# Fitting a nanobody to a cyanobacterial DUF2605 protein

The target is a DUF2605 domain-containing protein from Cyanobacteriota. Its site is a helical surface where aromatic and aliphatic side chains sit among charged ones.

Target sequence: MFSSDLPEPDLLKTVLLPLLEDFQYWFGRSRSLLESEEITFLSQDQQADLLARVCQAQQEVMAAQALFNATDGQVGVETAALMPWHQLVTECWQVGMRLRTEKSRS

Starting nanobody, 117 residues: QWQLVESGGGLVQAGGSLRLSCTASGFTVSRALMGWYRQTAGNEREWVAFIYPSGFTYYADSVKGRFTISRDNAKNTVYLQMNSLKPEDTAVYYCAAEDKDVEGPSWGQGTPVTVSS

Predicted structure:
């Protein structure tokens, strides 16, 4: 019985891979919103900046997924790289929530 | 068809604890991006915490280490455990969700929390 056999790459696959898929989904959804809607409570520069940051984050997540898959989970993602992605999801979610509120007003 | 109902707010002394609940109907919390916001009078809503479908959690700096978001999939409910409460945590707390099958995010009616000094 090997009670001390705790392979870190398997734990990373269980937690990190689903998280990267979550980022890909939510950034993809945010990008679609920012490309198709005029966000009236943002200036044109603010919306363009947010879209550019979402597109860049999407590419970063794709690269992380590719590397993680290519190394069979041996290469993870550092916590410092995850923080900006979380913050961007928060920004996009707040925009989406406010837009939905404004569209529902009659 | 679907809704979010927050509960568990109240008056509590500084240093105390409180647990908020958010029960969803019409969608499954484990498939949605779930979160908590809070709002003080005259200010915009401030993000507090997220829980992703993957189960990963993320917190605003102002609450990290004091608040814990969790979920109970059997009850279709998300919780916000608030410990070491401070007067500046006084706000109306809103549960929010964005589900893949529902267009755009939505939120409940809010539950007020008052932390007295």
């Amino acid at each position: 019985m090997f009670s001390s056999d705790l392979p870190e790459p398997d734990l990373l696959k269980t937690v990190l891979l689903p998280l990267l898929e979550d980022f890909q989904y939510w950034f993809g959804r945010s990008r679609s919103l920012l490309e198709s809607e005029e966000i009236t409570f943002l200036s044109q520069d603010q919306q363009a900046d947010l879209l550019a940051r979402v597109c860049q984050a999407q590419q970063e997540v794709m690269a992380a997924q590719a590397l993680f898959n290519a190394t069979d989970g041996q290469v993870g993602v550092e916590t410092a790289a995850l923080m900006p992605w979380h913050q961007l999801v928060t920004e996009c979610w707040q925009v989406g929530m406010r837009l939905r509120t404004e569209k529902s007003r009659s | 068809q679907w809704q979010l109902v927050e509960s568990g707010g109240g008056l509590v002394q500084a240093g105390g604890s409180l647990r908020l609940s958010c029960t969803a109907s019409g969608f499954t919390v484990s498939r949605a991006l779930m979160g908590w916001y809070r709002q003080t009078a005259g200010n915009e809503r401030e993000w507090v915490a997220f829980i992703y479908p993957s189960g990963f959690t993320y917190y605003a700096d102002s609450v990290k280490g004091r608040f814990t978001i969790s979920r109970d999939n059997a009850k279709n409910t998300v919780y916000l455990q608030m410990n070491s409460l401070k007067p500046e945590d006084t706000a109306v707390y809103y549960c929010a969700a964005e589900d893949k099958d529902v267009e755009g995010p939505s939120w409940g009616q809010g539950t007020p929390v008052t932390v007295s000094s």

Numbering runs sequentially along each chain, not by an antibody scheme. Initially, the binder's CDR2 loop lies near target L19, D22 and H86, while CDR3 reaches target W26, R29, W93 and R100.

Every structure and binding outcome here comes from computation, not experiment. A script makes each variant by changing the running best, beginning with the starting nanobody.

## 1. E98D/E103G

Binder E98 rests against target W26, forms a salt bridge with R29 and hydrogen-bonds to W93. Binder E103 only grazes target R29 and R100.

Where these changes are made, predicted affinity climbs, and both carry forward. D98 keeps the salt bridge and hydrogen-bonds to target W26 instead of W93, while G103 makes little contact. The shorter acid may fit better, though neither change is tested alone.

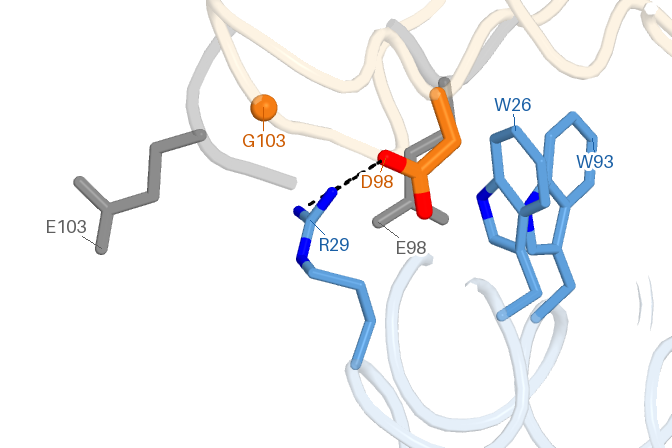
E98D/E103G beside target W26, R29 and W93, with old side chains gray, new ones orange and target residues blue. Here and below, any dashes link polar atoms that lie close in one sampled model; the text follows the consensus of the predictions, so the two can differ.

## 2. F50Y/K100G/G103E/P105L

Binder F50 touches target V89, T90 and W93, and K100 meets target Y25 and W26. G103 skims target R29, while P105 covers target W93, G96, M97 and R100.

With these in place, modelled binding is far weaker than for the running best. Y50 adds hydrogen bonds to target H86 and T90, but G100 nearly loses contact and L105 leaves target W93. Lost aromatic packing may outweigh the new bonds.

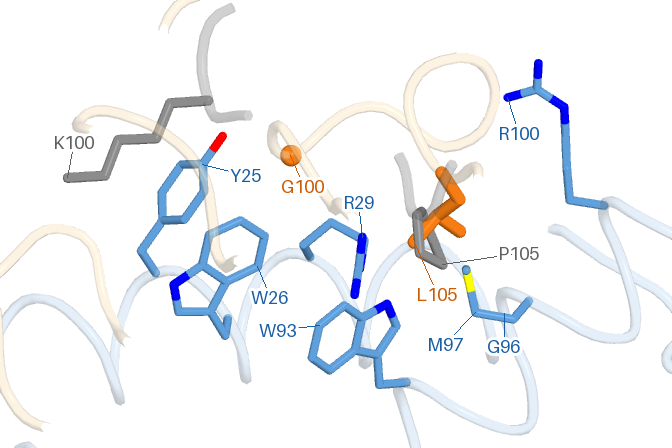
P105L/K100G near target Y25, W26, W93, M97 and R100.

## 3. D98F/P105M

Binder D98 links target W26 and R29, and P105 lies against target W93 and M97.

Predicted affinity is greatly diminished versus the running best. No reliable pose emerges to explain it, although phenylalanine can supply neither the aspartate's salt bridge nor its side-chain hydrogen bond.

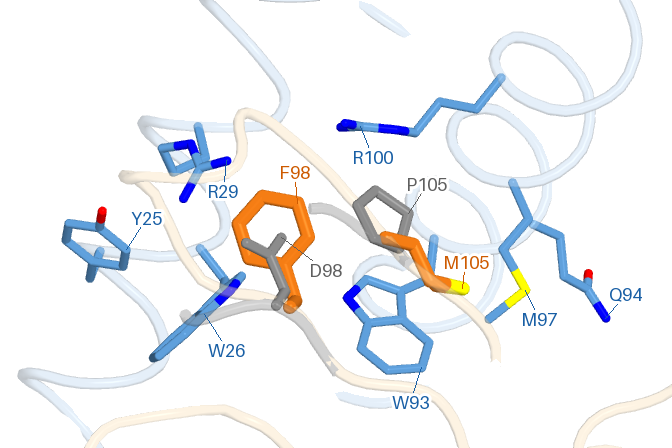
D98F/P105M laid onto the earlier pose, near target W26, R29, W93 and M97.

## 4. P53Y/S106W

Binder P53 sits against target D22 and W26, while S106 hardly reaches target R100.

What this pair does to computed binding is weaken it sharply. W106 gains packing against target R100, but Y53 leaves target W26, and binder D98 loses its hydrogen bond there. Disturbing that tryptophan's surroundings may be the cost.

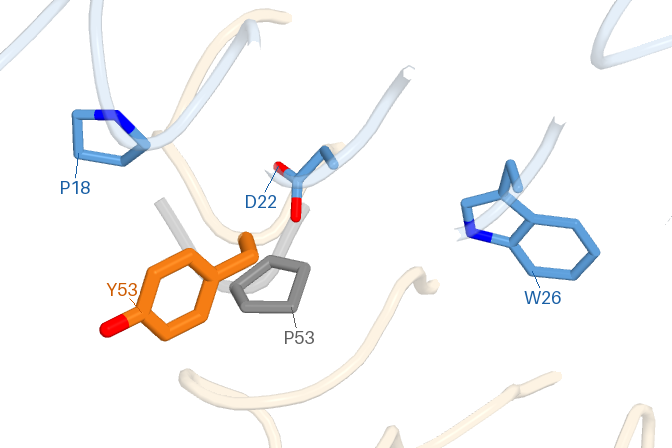
P53Y beside target P18, D22 and W26.

## 5. M34I/F50H

Binder M34 has no consistent target contact, whereas F50 covers target V89, T90 and W93.

The predicted effect is unfavorable for binding. H50 touches target H86 and T90 but gives up V89 and W93, and I34 only brushes target W93. A smaller, more polar ring probably covers this patch less well.

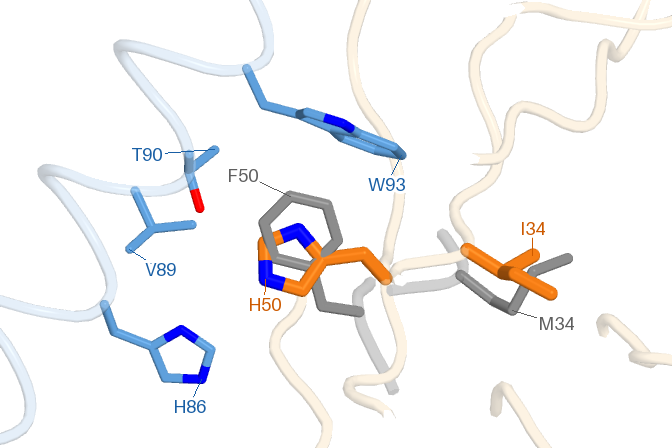
F50H/M34I near target H86, V89, T90 and W93.

## 6. G35W/D98Y/D99W/S106W

Binder G35, D99 and S106 lightly touch target W93, R29 and R100, respectively. D98 bonds to target W26 and R29.

Where these aromatics go in, expected affinity falls steeply. The complex cannot be placed with confidence, so crowding and loss of the acid at 98 are only plausible explanations.

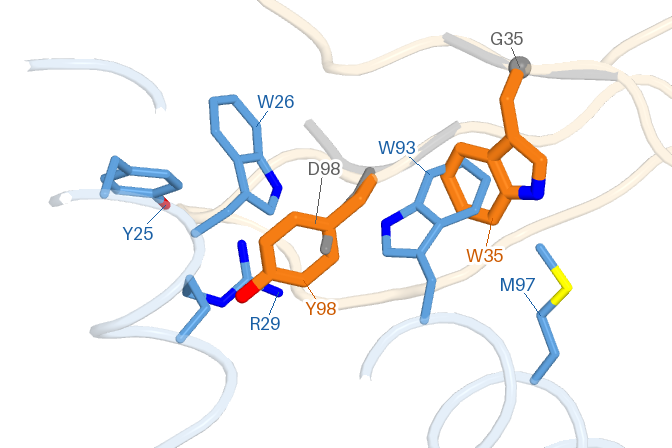
D98Y/G35W laid onto the earlier pose, near target W26, R29, W93 and M97.

## 7. Y58F/K100I

Binder Y58 leans on target H86. K100 lies along target Y25 and W26, with a backbone hydrogen bond to Y25.

With this pair in place, predicted binding is stronger, making this the running best. F58 nestles among target L19, F23, L82, M83 and H86, while I100 keeps the lysine's contacts. Shedding the hydroxyl may let the ring settle into this largely hydrophobic patch, though either change could contribute.

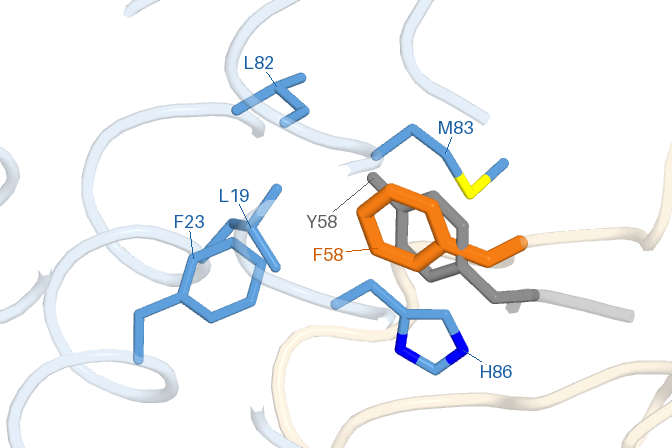
Y58F among target L19, F23, L82, M83 and H86.

## 8. S54A/G104E

Binder S54 touches target P18 and L19 and hydrogen-bonds to D22 through both side chain and backbone. G104 makes a backbone hydrogen bond to target R100.

Modelled affinity is about level with the running best, so neither change is kept. A54 retains the packing and backbone bond, suggesting the hydroxyl is dispensable. E104 trades the glycine's bond for packing against target R100.

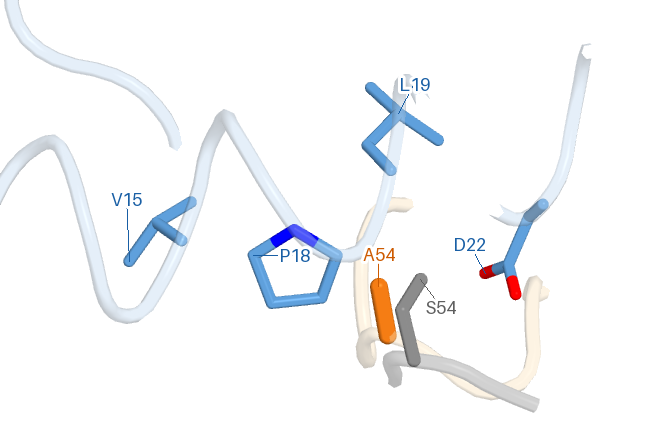
S54A beside target V15, P18, L19 and D22.

## 9. G104E/P105I

Binder G104 and P105 both bond to target R100 through their backbones, and the proline also covers target W93, G96 and M97.

These changes leave predicted binding about as it is, and the running best stands. E104 forms a salt bridge with target R100, and I105 keeps target W93 and M97. Binder Y37 and R45 gain target M97, but other framework contacts disappear, perhaps cancelling the gains.

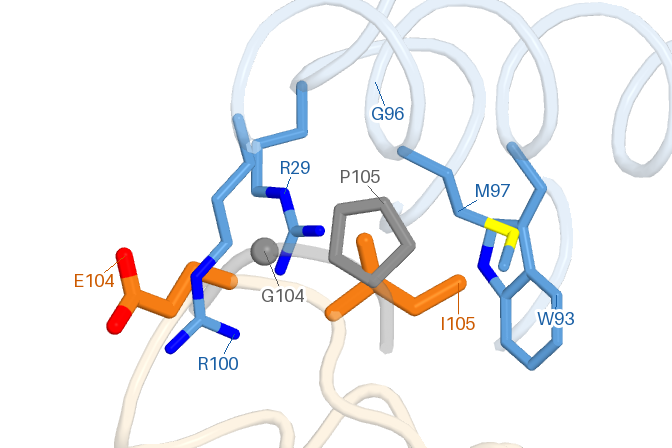
P105I/G104E near target W93, G96, M97 and R100.

## 10. L33I/F50Y/F58Y/D98N

Binder L33 touches target W26, and F50 meets target H86 and T90. F58 occupies the patch around target L19, while D98 pairs with target R29.

The computed effect on binding is strongly unfavorable. N98 loses the salt bridge and the hydrogen bond to target W26, and Y58 loses target L19. I33 and Y50 gain target W93, apparently too little compensation. The missing charge is a reasonable suspect, but is not isolated.

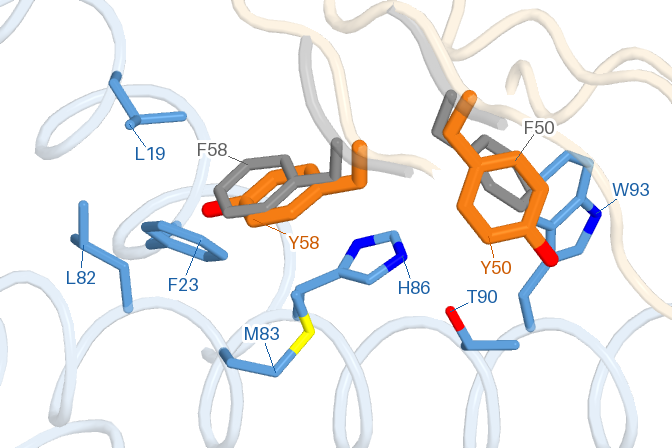
F58Y/F50Y among target L19, F23, H86, T90 and W93.

## 11. F50N/T57F/Y59V/D98I

Binder F50 rests on target H86 and T90, and D98 engages target W26, R29 and W93. T57 and Y59 graze target M1, with Y59 also near target M83.

Where these changes are made, predicted affinity drops. N50 hydrogen-bonds to target H86 but leaves T90, I98 keeps only target W93, and F57 and V59 stay peripheral. The loss of polar bonds at 98 again seems relevant.

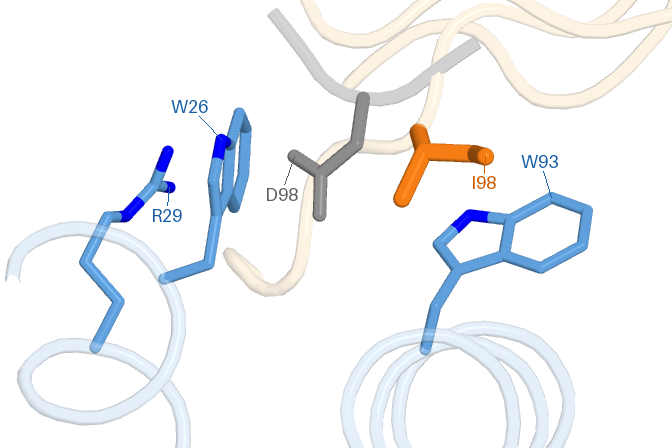
D98I beside target W26, R29 and W93.

## 12. S54P/F58R/Y59S/P105S

Binder S54 bonds to target D22, and F58 fills the patch around target F23. Y59 skims target M1 and M83, while P105 covers target W93, G96 and M97.

With these in place, binding is expected to be much weaker than for the running best, and no dependable pose results. Chemistry suggests possible causes: proline lacks a backbone hydrogen to donate, and arginine brings charge to a greasy patch.

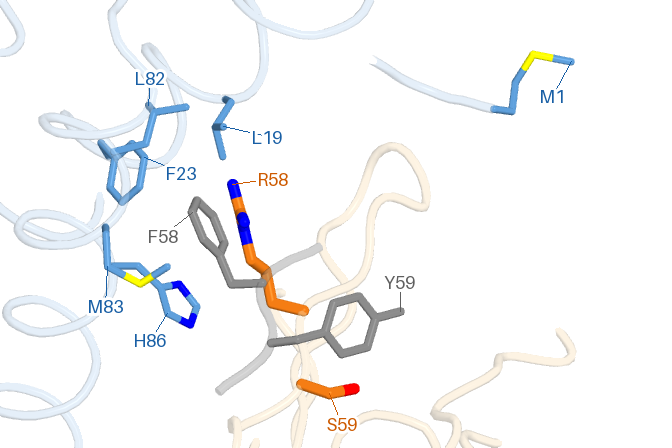
F58R/Y59S near target M1, L19, F23, L82, M83 and H86.

## 13. F56Y/D99S/G104E/P105I

Binder F56 touches target F2, V15, L19 and L82, and D99 brushes target R29. G104 and P105 make backbone bonds to target R100.

Predicted affinity improves over the running best, and all four changes carry forward. Y56 keeps the ring's contacts except target F2, and S99 remains marginal. E104 and I105 repeat their contacts from variant 9, including the salt bridge. That pair was neutral alone, which points to F56Y, D99S or the combination, but the contacts do not explain the gain.

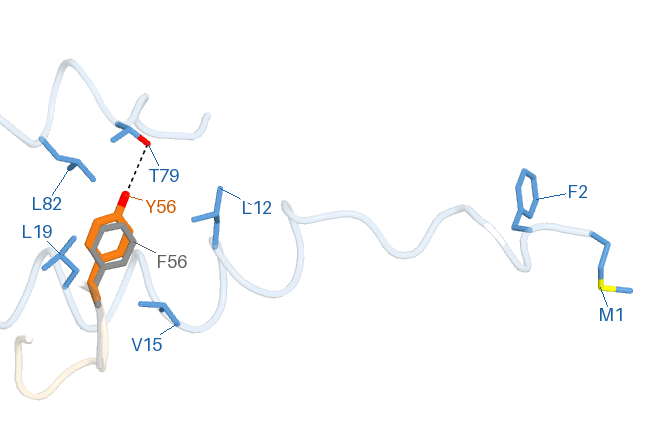
F56Y near target F2, V15, L19 and L82.

## 14. F50Y/S54L/F58L/I100F

Binder F50 meets target H86, T90 and W93, and S54 bonds to target D22. F58 sits by target F23 and L82, and I100 by target Y25 and W26.

What this set does to modelled binding is weaken it severely. Without a trustworthy pose, the cause stays open. Leucine might crowd position 54 or underfill 58, and F50Y again appears in a large loss.

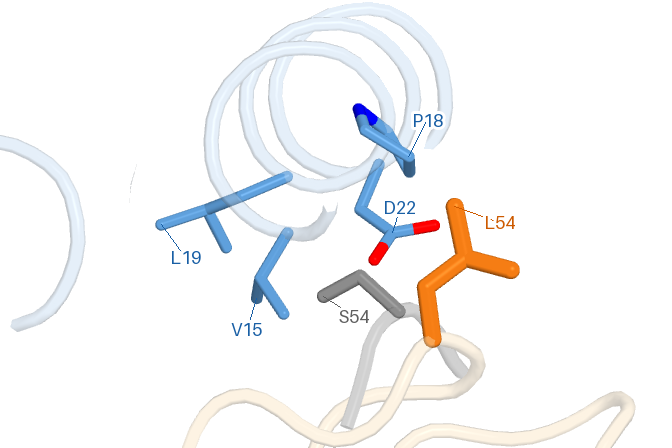
S54L laid onto the earlier pose, beside target V15, P18, L19 and D22.

## 15. S54A/V102I

Binder S54 contacts target P18, L19 and D22, while V102 has no lasting target contact.

The predicted effect is roughly neutral for binding, and the running best stays. A54 keeps the backbone bond to target D22, and I102 remains off the interface. As in variant 8, the serine hydroxyl looks optional.

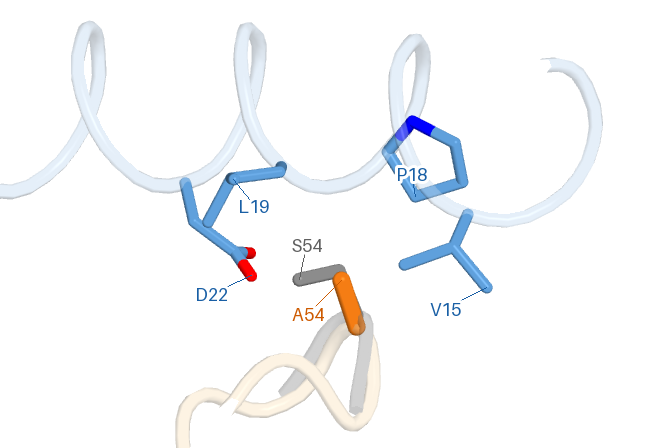
S54A with target V15, P18, L19 and D22.

## 16. L33T/Y56V

Binder L33 lies against target W26 and W93, and Y56 spans target V15, L19 and L82.

Where both are made, computed affinity declines. V56 reaches only target L19. T33 gains a hydrogen bond to target W26, but binder D98 loses its own, and binder P53 loses its packing there. Reduced hydrophobic coverage and this rearrangement could both matter.

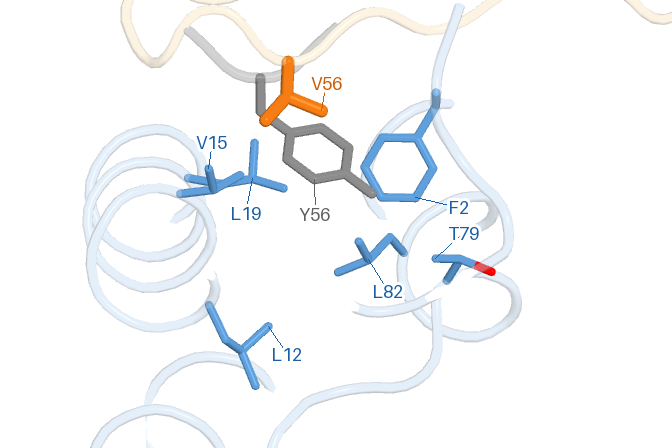
Y56V near target V15, L19 and L82.

## 17. L33T/Y52F

Binder L33 touches target W26 and W93. Y52 sits among target L19, D22, F23 and H86, hydrogen-bonding to the histidine.

With this pair in place, predicted binding is far weaker than for the running best. F52 gains target W26 and V89 but loses H86, while T33 keeps only target W93. The tyrosine hydroxyl may be an anchor, although L33T could share the blame.

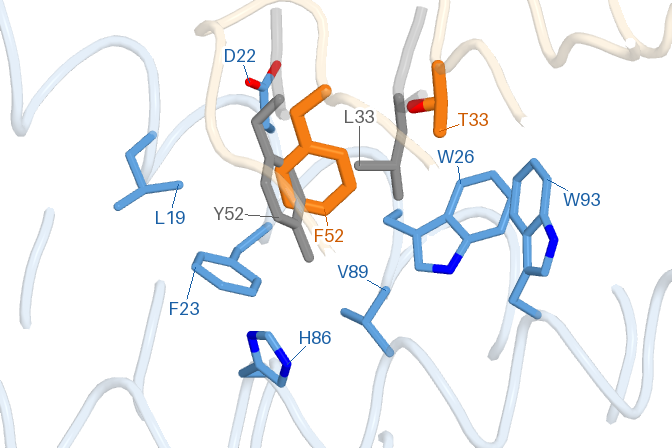
Y52F/L33T among target L19, F23, W26, H86 and W93.

## What the predictions favor

The overall best is variant 13, carrying F56Y/Y58F/E98D/D99S/K100I/E103G/G104E/P105I. It is predicted to bind far better than the start, with a confidently modelled interface.

Final sequence: QWQLVESGGGLVQAGGSLRLSCTASGFTVSRALMGWYRQTAGNEREWVAFIYPSGYTFYADSVKGRFTISRDNAKNTVYLQMNSLKPEDTAVYYCAADSIDVGEISWGQGTPVTVSS

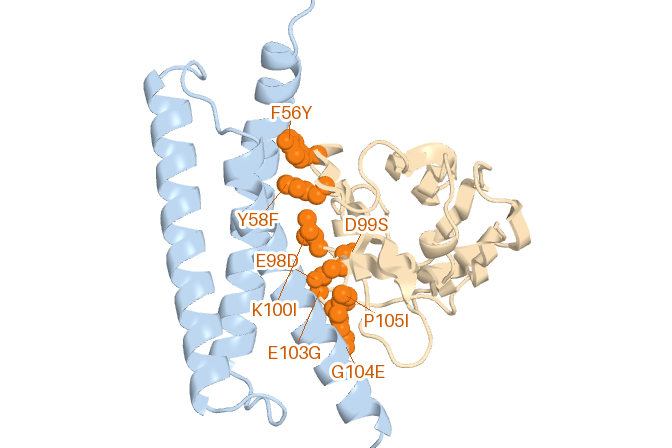
The final complex, with the target pale blue, the binder pale orange and side chains that differ from the start as orange spheres.

Because changes come in groups, preferences at single positions are inferences. In CDR2, the predictions favor aromatic coverage: F50 over target T90 and W93, Y52 bonded to target H86, a ring at 56 across target V15, L19 and L82, and F58 in the patch around target F23 and M83. Binder L33 and P53 support target W26, and a small serine or alanine at 54 preserves the backbone bond to target D22.

In CDR3, they favor aspartate at 98, linking target W26 and R29, with I100 against target Y25. Proline or isoleucine at 105 covers target W93 and M97, helped by framework W47 and W107. An acid at 104 can pair with target R100, without a clear benefit of its own.

The predictions disfavor variants that remove the charge at 98, put a more polar residue at 50, drop the hydroxyl at 52, shrink 33 and 56, or add bulk at 35, 53 or 54.